# A Strand Edge and a Helix Face: Designing a Minibinder against a Bacterial Thioesterase

## The site and the starting pose

Let's begin with an aspartate. It sits on a strand of our target, a thioesterase from Bacillales, and it puts a negative charge in the middle of a site that is otherwise largely greasy or neutral. Thioesterases are enzymes that cut thioester bonds. Any binder that lies along this strand has to deal with that charge.

Here is the target: MHADELKEFRFYSLIKVRFAETDMNGHMSHVSPIIYMEQARAEFMEQLNIFTPEILMRERKTFVLASQSIDYKAQAYYNERLRIYLRVSRIGSSSLDMEYAIVNEETNLLCCNARSTVVFFDAKAQKSTPLPADLAERIEELEAKYATV

And here is the 71-residue minibinder we start from: GLTEDDFEDILAFYADALDSVDPGARIRVNLWLEPNPDGTSTLHVAIFVGDADDDDDDDFELLAYRSWRLR

Modelled complex:
Amino acid sequence: MHADELKEFRFYSLIKVRFAETDMNGHMSHVSPIIYMEQARAEFMEQLNIFTPEILMRERKTFVLASQSIDYKAQAYYNERLRIYLRVSRIGSSSLDMEYAIVNEETNLLCCNARSTVVFFDAKAQKSTPLPADLAERIEELEAKYATV
Amino acid sequence: GLTEDDFEDILAFYADALDSVDPGARIRVNLWLEPNPDGTSTLHVAIFVGDADDDDDDDFELLAYRSWRLR
């Protein structure tokens, strides 16, 4: 993926590669992108403002990761800063497909590209449940907020 | 989610699987969660390797697979 393909992404999360996440050679662990992507999803979802106490505590509905695929392209090292780009690529009845690009700010190289599917899950019923009705509009508004950066 | 023991097990699985992989090889990791009837989940992780000279997404071969039951 070239840097110009990143034009489709608007939202990103910033992280620094931590010492505990590196091997003896200072290389970022292959597990670390999983953690970074989870954090980026959490930040994205917080800005959508759909996780109210009613939904979480009383209805017990939340997004759960159903699947994820990560392609590793380049190494990252301790203390380098990474942008974890995230966008929604498809909105299903009860699921979202998301795409990611992890870009190293120090080198401008693509470290990883990835895809995930998250499912809106009803913990009481132990099954997927339809997405909140206004979710598509909220996603569009959030991604538009970052478009002028 | 993941306990500290689960995280360390996953790290060891990655390290063992990737120990013999050529430095230029393409790596893809697929993971997915399967809900269990008892309210726990099973995490599945599959590591694939592809030829460094091939940009085709279809030429990955399964290198390693493992699953963990999470609390």

The aspartate is Asp71 of the target. In the starting design, the binder's Arg28 rests against it and forms a salt bridge, although target Arg115, a like charge, is also close by. Around that pair, the binder's first strand runs beside the target's strand. Binder residues Ile27, Val29, Leu31 and Leu33 share backbone hydrogen bonds with target residues Tyr72, Ile70, Gln68 and Ala66.

The second half of the interface is the binder's first helix. Its Phe7, Leu11, Tyr14 and Leu18 lie over a target helix and the loop beside it, touching His30, Val31 and Ile35.

One caution holds throughout: the structures and the rankings you'll hear about are all computed by structure prediction, and nobody has measured them. Each trial is compared with the baseline, meaning the best design so far.

## First changes on the helix and the strand

Trial 1 combines three mutations: Gly1Ser in the leading loop, and Phe7Leu and Tyr14Leu on the first helix. The trio ranks far lower than the baseline in predicted binding. In the baseline, Phe7 covers target Val31 and Ile35, Tyr14 covers His30 and Val31, and Gly1 has no lasting contact. With all three changed, the prediction no longer settles on a pose we can trust, so there are no new contacts to read. Nor can we say which mutation is responsible. The baseline stays.

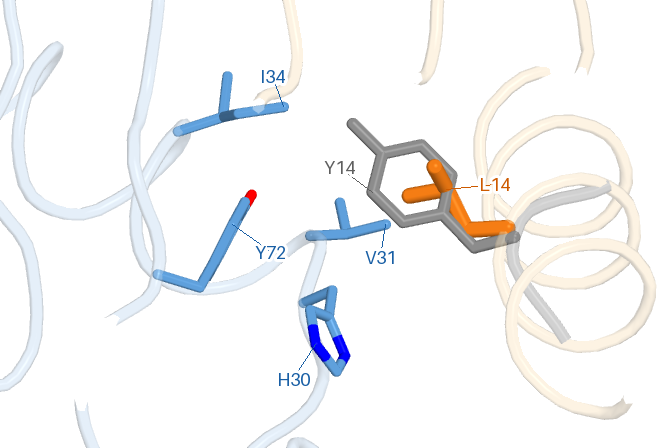
Tyr14Leu laid onto the earlier design's pose, with the old side chain in gray, the new one in orange and target residues His30, Val31, Ile34 and Tyr72 in blue. Only one of the repeated predictions is pictured each time, with dashes for its possible hydrogen bonds; only those that persist from model to model count as bonds in the text.

Trial 2 also brings three: Leu11Ile on the helix, with Arg28Leu and Leu31Tyr on the first strand. Computed binding goes down sharply. Leu11 had been touching Val31, Arg28 had been paired with Asp71, and Leu31 had been lying against Ile34 and Gln68. Again no dependable pose comes back. Losing the positive charge beside Asp71 may contribute, but the three mutations can't be separated. None is kept.

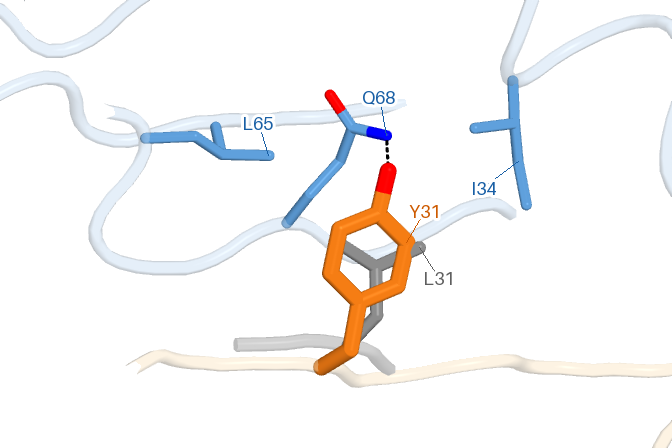
Leu31Tyr beside target residues Ile34, Leu65 and Gln68.

Trial 3 is a single mutation, Glu4Ala, on the first helix. It ranks about level with the baseline. That fits the contacts, because neither the glutamate nor the alanine has a stable one with the target. The baseline keeps Glu4.

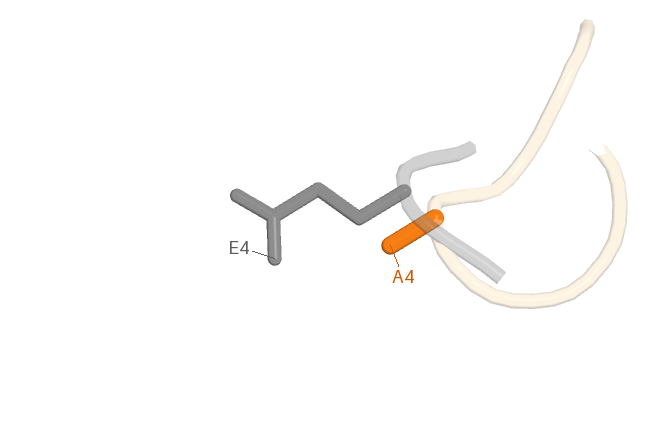
Glu4Ala, with no target residue close enough to be drawn.

Trial 4 takes Trp32Lys and Leu33Ile on the first strand, together with Ser41Arg on the second. The combination is a better predicted binder, and all three mutations move into the baseline. Trp32 had rested on target Ser67, while Lys32 only grazes Ala66 and Ser67. Ile33 keeps the backbone hydrogen bond with Ala66 and adds contact with Leu65. Position 41 doesn't touch the target before or after, and Leu31 gives up its packing against Gln68. The new greasy contact at Leu65 may help, but the trial doesn't isolate it.

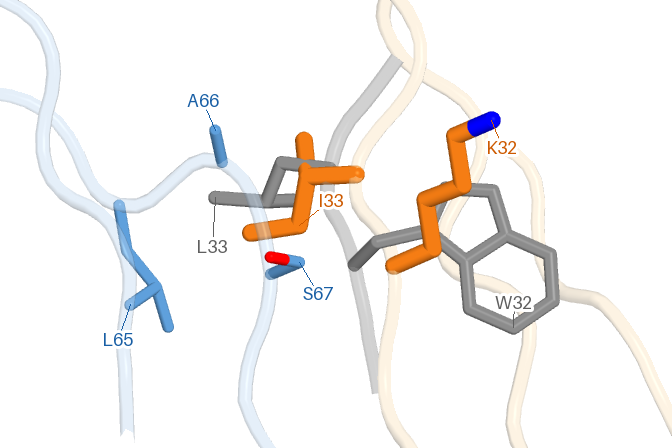
Leu33Ile and Trp32Lys beside target residues Leu65, Ala66 and Ser67.

Trial 5 is Val29Arg, in the middle of the first strand. It is strongly disfavored by the calculation. Val29 shares backbone hydrogen bonds with Ile70 and lays its small, greasy side chain against Tyr72. With arginine there, the trustworthy pose disappears. A likely reason is that a long, charged side chain suits this greasy spot poorly. Val29 stays.

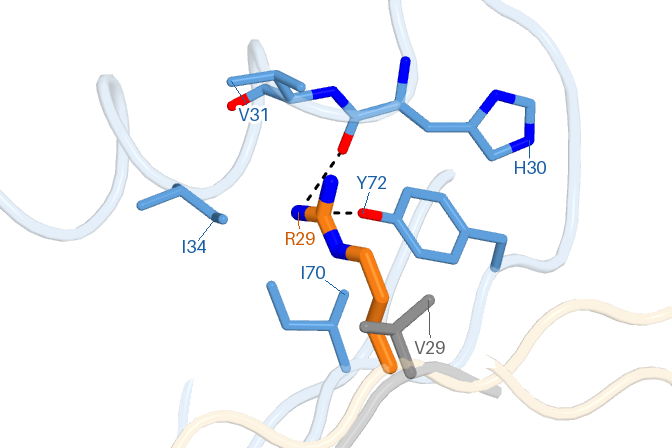
Val29Arg beside target residues His30, Val31, Ile34, Ile70 and Tyr72.

## Facing Asp71, and two positions at the edge

Trial 6 returns to the aspartate with Arg28Phe. The mutant is plainly inferior by the score. Phe28 does make contact, with Ser69, Ile70 and Asp71, but the salt bridge from position 28 is gone. The binder's Arg26 now reaches Asp71 instead, Phe7 gains Ile34, and the backbone of Leu2 hydrogen-bonds to Glu38. Meanwhile Asn30 loses its hydrogen bond to Ser69. An aromatic ring can't neutralize a negative charge, which probably matters here even with Arg26 stepping in. Arg28 remains.

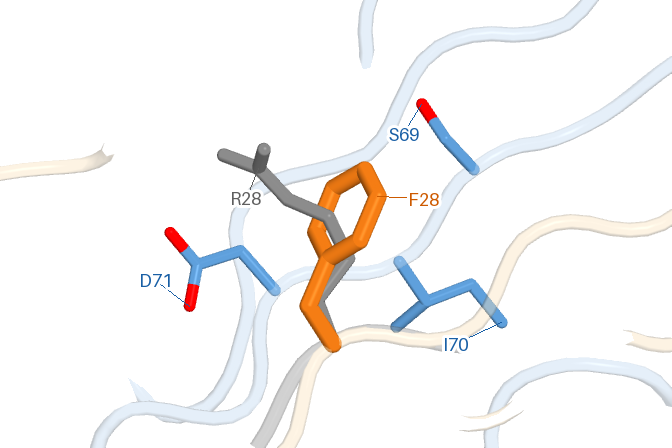
Arg28Phe beside target residues Ser69, Ile70 and Asp71.

Trial 7 is Ser20Gly, in the loop after the first helix. By the calculation it makes no real difference. Neither residue has a stable contact with the target, so the interface offers nothing to explain. Ser20 stays.

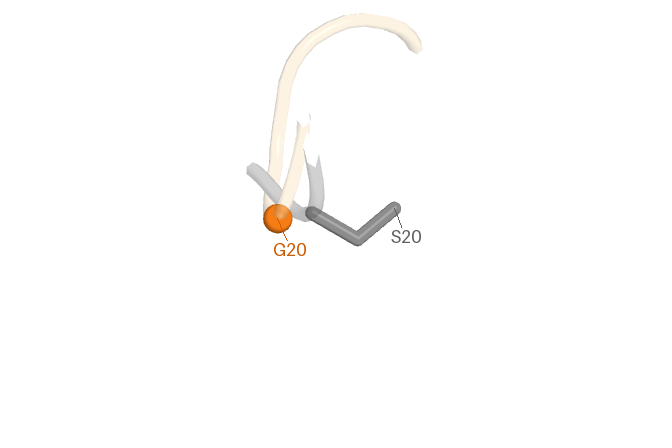
Ser20Gly, with no target residue close enough to be drawn.

Trial 8 places the opposite charge at the central position: Arg28Glu. It's a far poorer predicted binder. On paper the glutamate finds partners, with a hydrogen bond to Ser69 and a salt bridge to target Arg115. Arg26 also pairs with Asp71, and Phe7 picks up Ile34. But Glu28 now sits near Asp71, negative beside negative, and Ile27 loses its contact with His30. The repulsion at Asp71 is the likely cost. The baseline is unchanged.

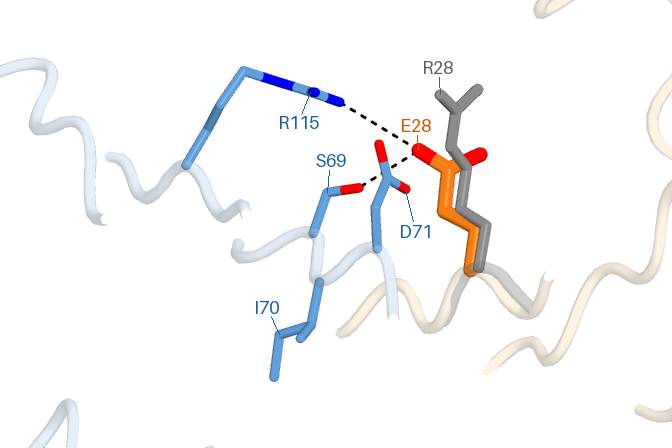
Arg28Glu beside target residues Ser69, Ile70, Asp71 and Arg115.

Trial 9 is Leu18Phe, near the end of the first helix. The two designs come out roughly even. Leu18 touches His30, and Phe18 touches both His30 and Tyr72. In exchange, Phe7 loses Val31 and Ile35, and Ile27 loses His30. One reading is that the larger ring gains locally what the neighbors give up. Leu18 is kept.

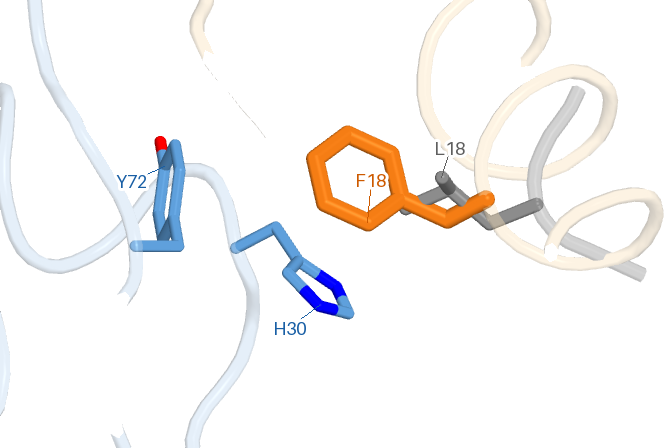
Leu18Phe beside target residues His30 and Tyr72.

## The helix over Val31, and the strand beside it

Trial 10 is Leu11Ala, in the middle of the first helix. It ranks higher, and Ala11 joins the baseline. Both side chains rest on target Val31, so the contact survives even though the residue shrinks. Phe7 also gains Ile34. Perhaps the smaller side chain lets the helix sit more comfortably, though that is an inference.

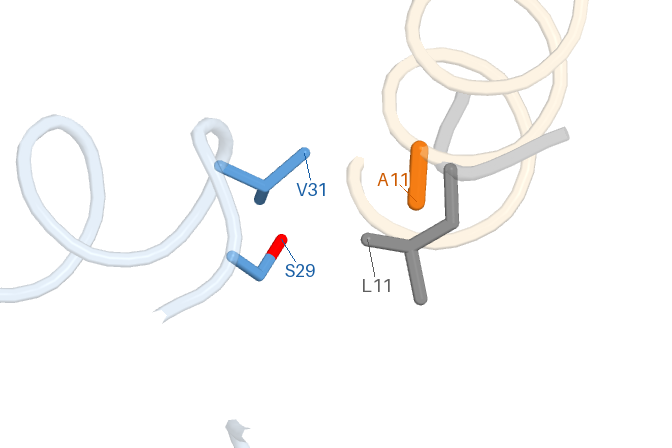
Leu11Ala beside target residues Ser29 and Val31.

Trial 11 goes back to the strand with Val29Tyr. Computed binding goes down by a wide margin. This time there is a pose to examine. Tyr29 keeps the backbone hydrogen bonds with Ile70 and touches Ile34, Ile70 and Tyr72, more than valine did. Tyr14 even gains a hydrogen bond to Tyr72. However, Tyr14 leaves Val31 and Leu31 leaves Ile34. The likely problem is bulk, which would also fit the arginine result at this position. Val29 stays.

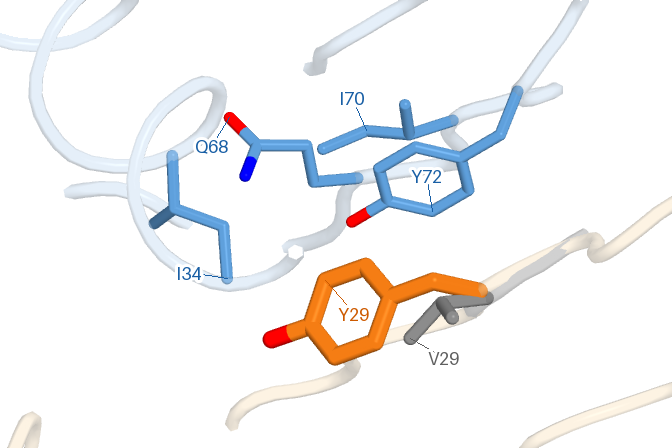
Val29Tyr beside target residues Ile34, Gln68, Ile70 and Tyr72.

Trial 12 is Arg28Met. The calculation disfavors it, clearly but not drastically. Methionine is long and flexible like arginine, but it has no charge, and it only skims Ser69, Ile70 and Asp71. Arg26 takes up a salt bridge with Asp71, as it did beside phenylalanine, and once more that doesn't restore the ranking. Arg28 stays.

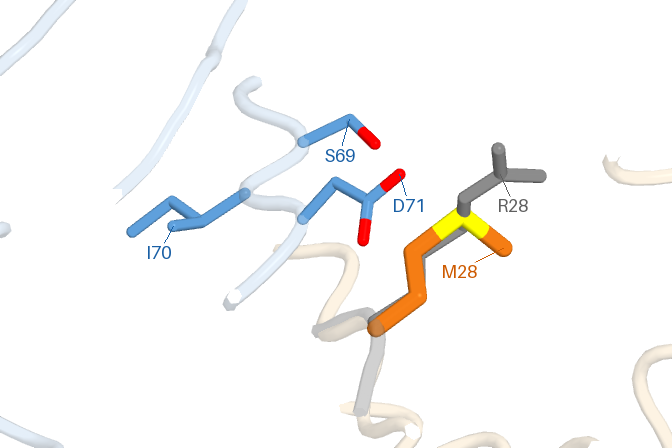
Arg28Met beside target residues Ser69, Ile70 and Asp71.

Trial 13 is Lys32Trp, which restores the starting residue at that position. The score hardly separates the two. Lys32 grazes Ala66 and Ser67; Trp32 rests more firmly on Ser67, and Leu31 regains Gln68. So, at least in this later baseline, lysine at 32 shows no clear advantage, and the gain in Trial 4 may owe more to its companions. Lys32 is kept.

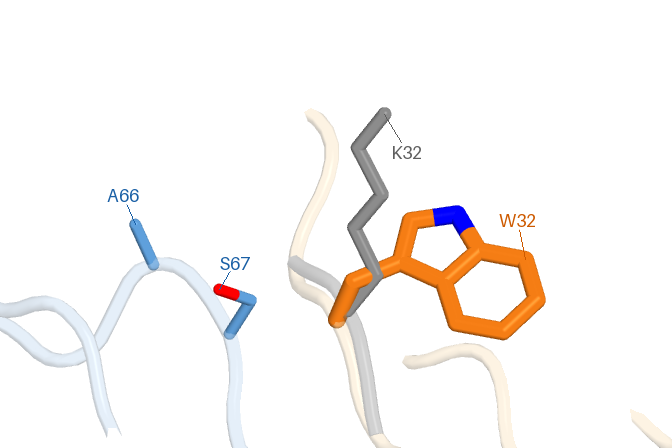
Lys32Trp beside target residues Ala66 and Ser67.

Trial 14 joins Leu2Ala in the leading loop to Arg28Val and Leu31Glu on the first strand. Together they rank far lower. Ala2 loses a faint contact with Glu38. Val28 still touches Asp71 but can't pair with its charge, and Arg26 takes over the salt bridge. Glu31 hydrogen-bonds to Gln68 but leaves greasy Ile34. Phe7 also loses Ile34, and Ala11 loses Val31. Losing the charge at 28 and adding one at 31 could both hurt, and the trial can't divide the blame. The baseline stands.

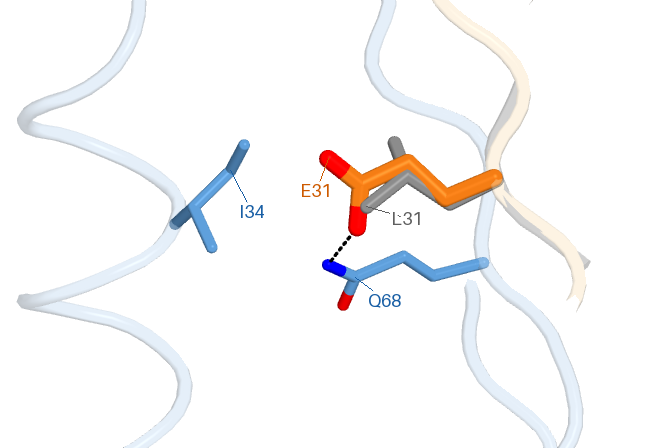
Leu31Glu beside target residues Ile34 and Gln68.

Trial 15 is Leu31His alone. Predicted binding is essentially unchanged. His31 keeps the backbone pairing with Gln68 and the contact with Ile34, and it adds packing and a hydrogen bond to Gln68. Holding on to Ile34 may be why this polar residue is tolerated. Leu31 remains.

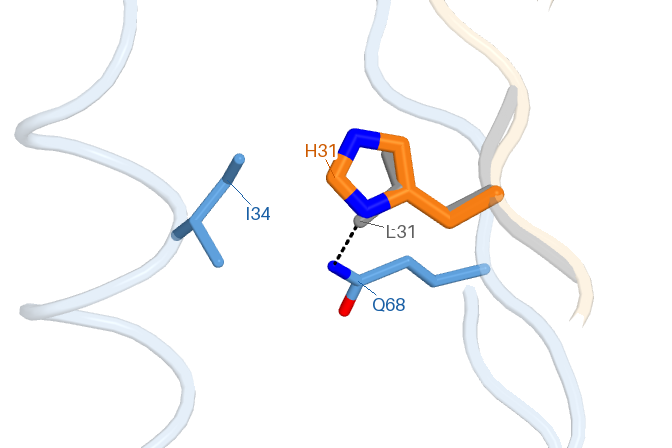
Leu31His beside target residues Ile34 and Gln68.

## Resizing the helix side chains

Trial 16 groups Phe7Tyr on the helix, Ile27Thr on the first strand and Phe60Lys in a loop. The set lands about where the baseline does. Tyr7 keeps Val31, Ile34 and Ile35 and adds a hydrogen bond to Glu38. Thr27 keeps its backbone pairing with Tyr72 but loses the side-chain packing there. Position 60 only brushes Asp71 in either form, and Arg26 now touches Lys73. Gains and losses may cancel, but the grouping hides the individual effects. None is carried forward.

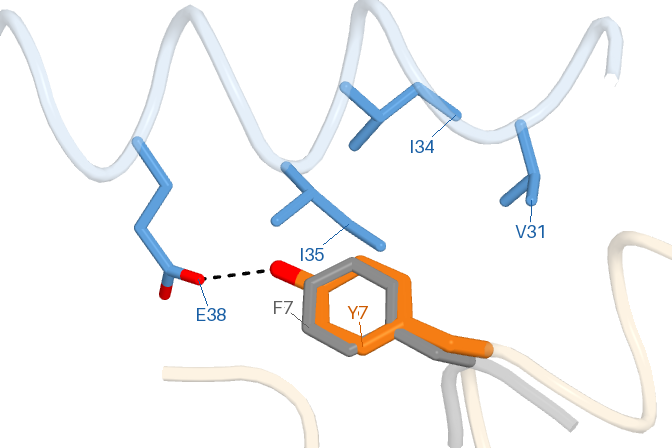
Phe7Tyr beside target residues Val31, Ile34, Ile35 and Glu38.

Trial 17 is Phe7Leu on its own. It is superior by the score, and Leu7 enters the baseline. The contacts don't explain why: phenylalanine covers Val31, Ile34 and Ile35, while leucine covers only the two isoleucines, and Leu31 loses Ile34 as well. This mutation was also part of the failed trio in Trial 1, so its partners or the surrounding design evidently matter.

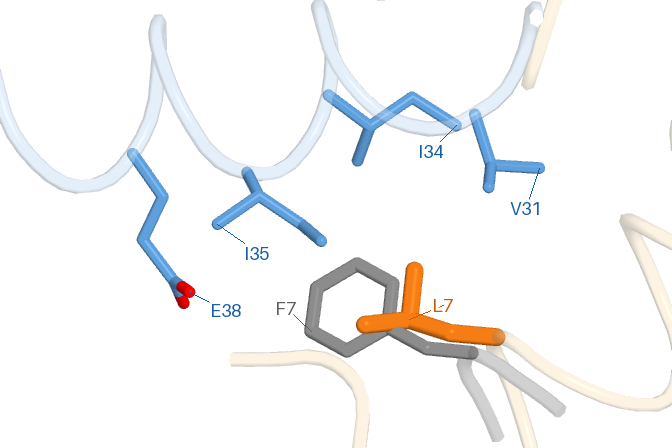
Phe7Leu beside target residues Val31, Ile34, Ile35 and Glu38.

Trial 18 is Tyr14Leu, another member of that first trio. Now, alone, it is favored by the calculation and is carried forward. Leu14 touches the same residues as Tyr14 did, His30 and Val31. Leu31 recovers Ile34, while Leu7 lets it go. A plausible reason is that leucine keeps the greasy contact without placing a polar hydroxyl there.

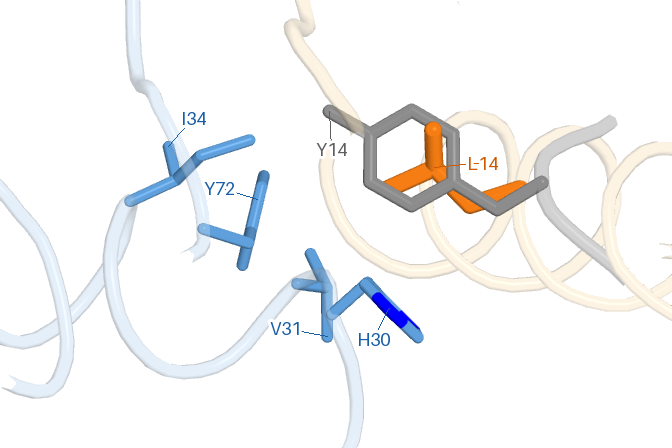
Tyr14Leu beside target residues His30, Val31, Ile34 and Tyr72.

That makes this last baseline the best design overall, and it ranks far above the start in predicted binding. It carries Phe7Leu, Leu11Ala, Tyr14Leu, Trp32Lys, Leu33Ile and Ser41Arg: GLTEDDLEDIAAFLADALDSVDPGARIRVNLKIEPNPDGTRTLHVAIFVGDADDDDDDDFELLAYRSWRLR

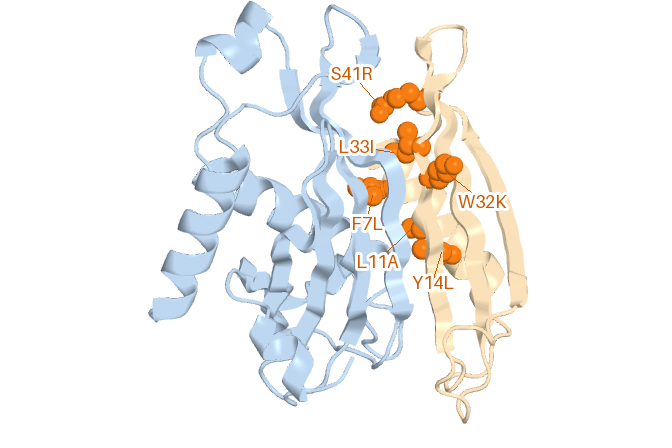
The whole final complex, with the target in pale blue, the binder in pale orange and the side chains that differ from the start as orange spheres.

## What this target wants from a binder

Start with the strand. The predictions favor a binder strand that pairs its backbone with target residues 66 to 72. At binder position 28, facing Asp71, they favor arginine. Phenylalanine and methionine each rank lower alone, and glutamate ranks far lower. Leucine and valine appear only in losing groups, so their own effects remain open. Arg26 can reach Asp71, but in these trials it doesn't make up for losing Arg28.

Position 29 calls for a small, greasy residue: valine holds, while arginine and tyrosine both fall far behind. At 31, leucine and histidine are about equal, and both reach Ile34. Tyrosine and glutamate there come only in losing groups. Isoleucine at 33 arrives in a winning group and touches Leu65, which is encouraging but not isolated. Position 32 accepts lysine or tryptophan.

On the helix, the predictions favor modest, greasy side chains over Val31 and its neighbors: leucine at 7, alanine at 11 and leucine at 14. Position 18 takes leucine or phenylalanine equally well. Context counts, though, since leucines at 7 and 14 arrived with Gly1Ser in the starting design and the pose was lost.

So what should you avoid? Negative charge facing Asp71, and bulk or charge at position 29. And be wary of counting contacts, because several variants here gain new ones and still rank lower.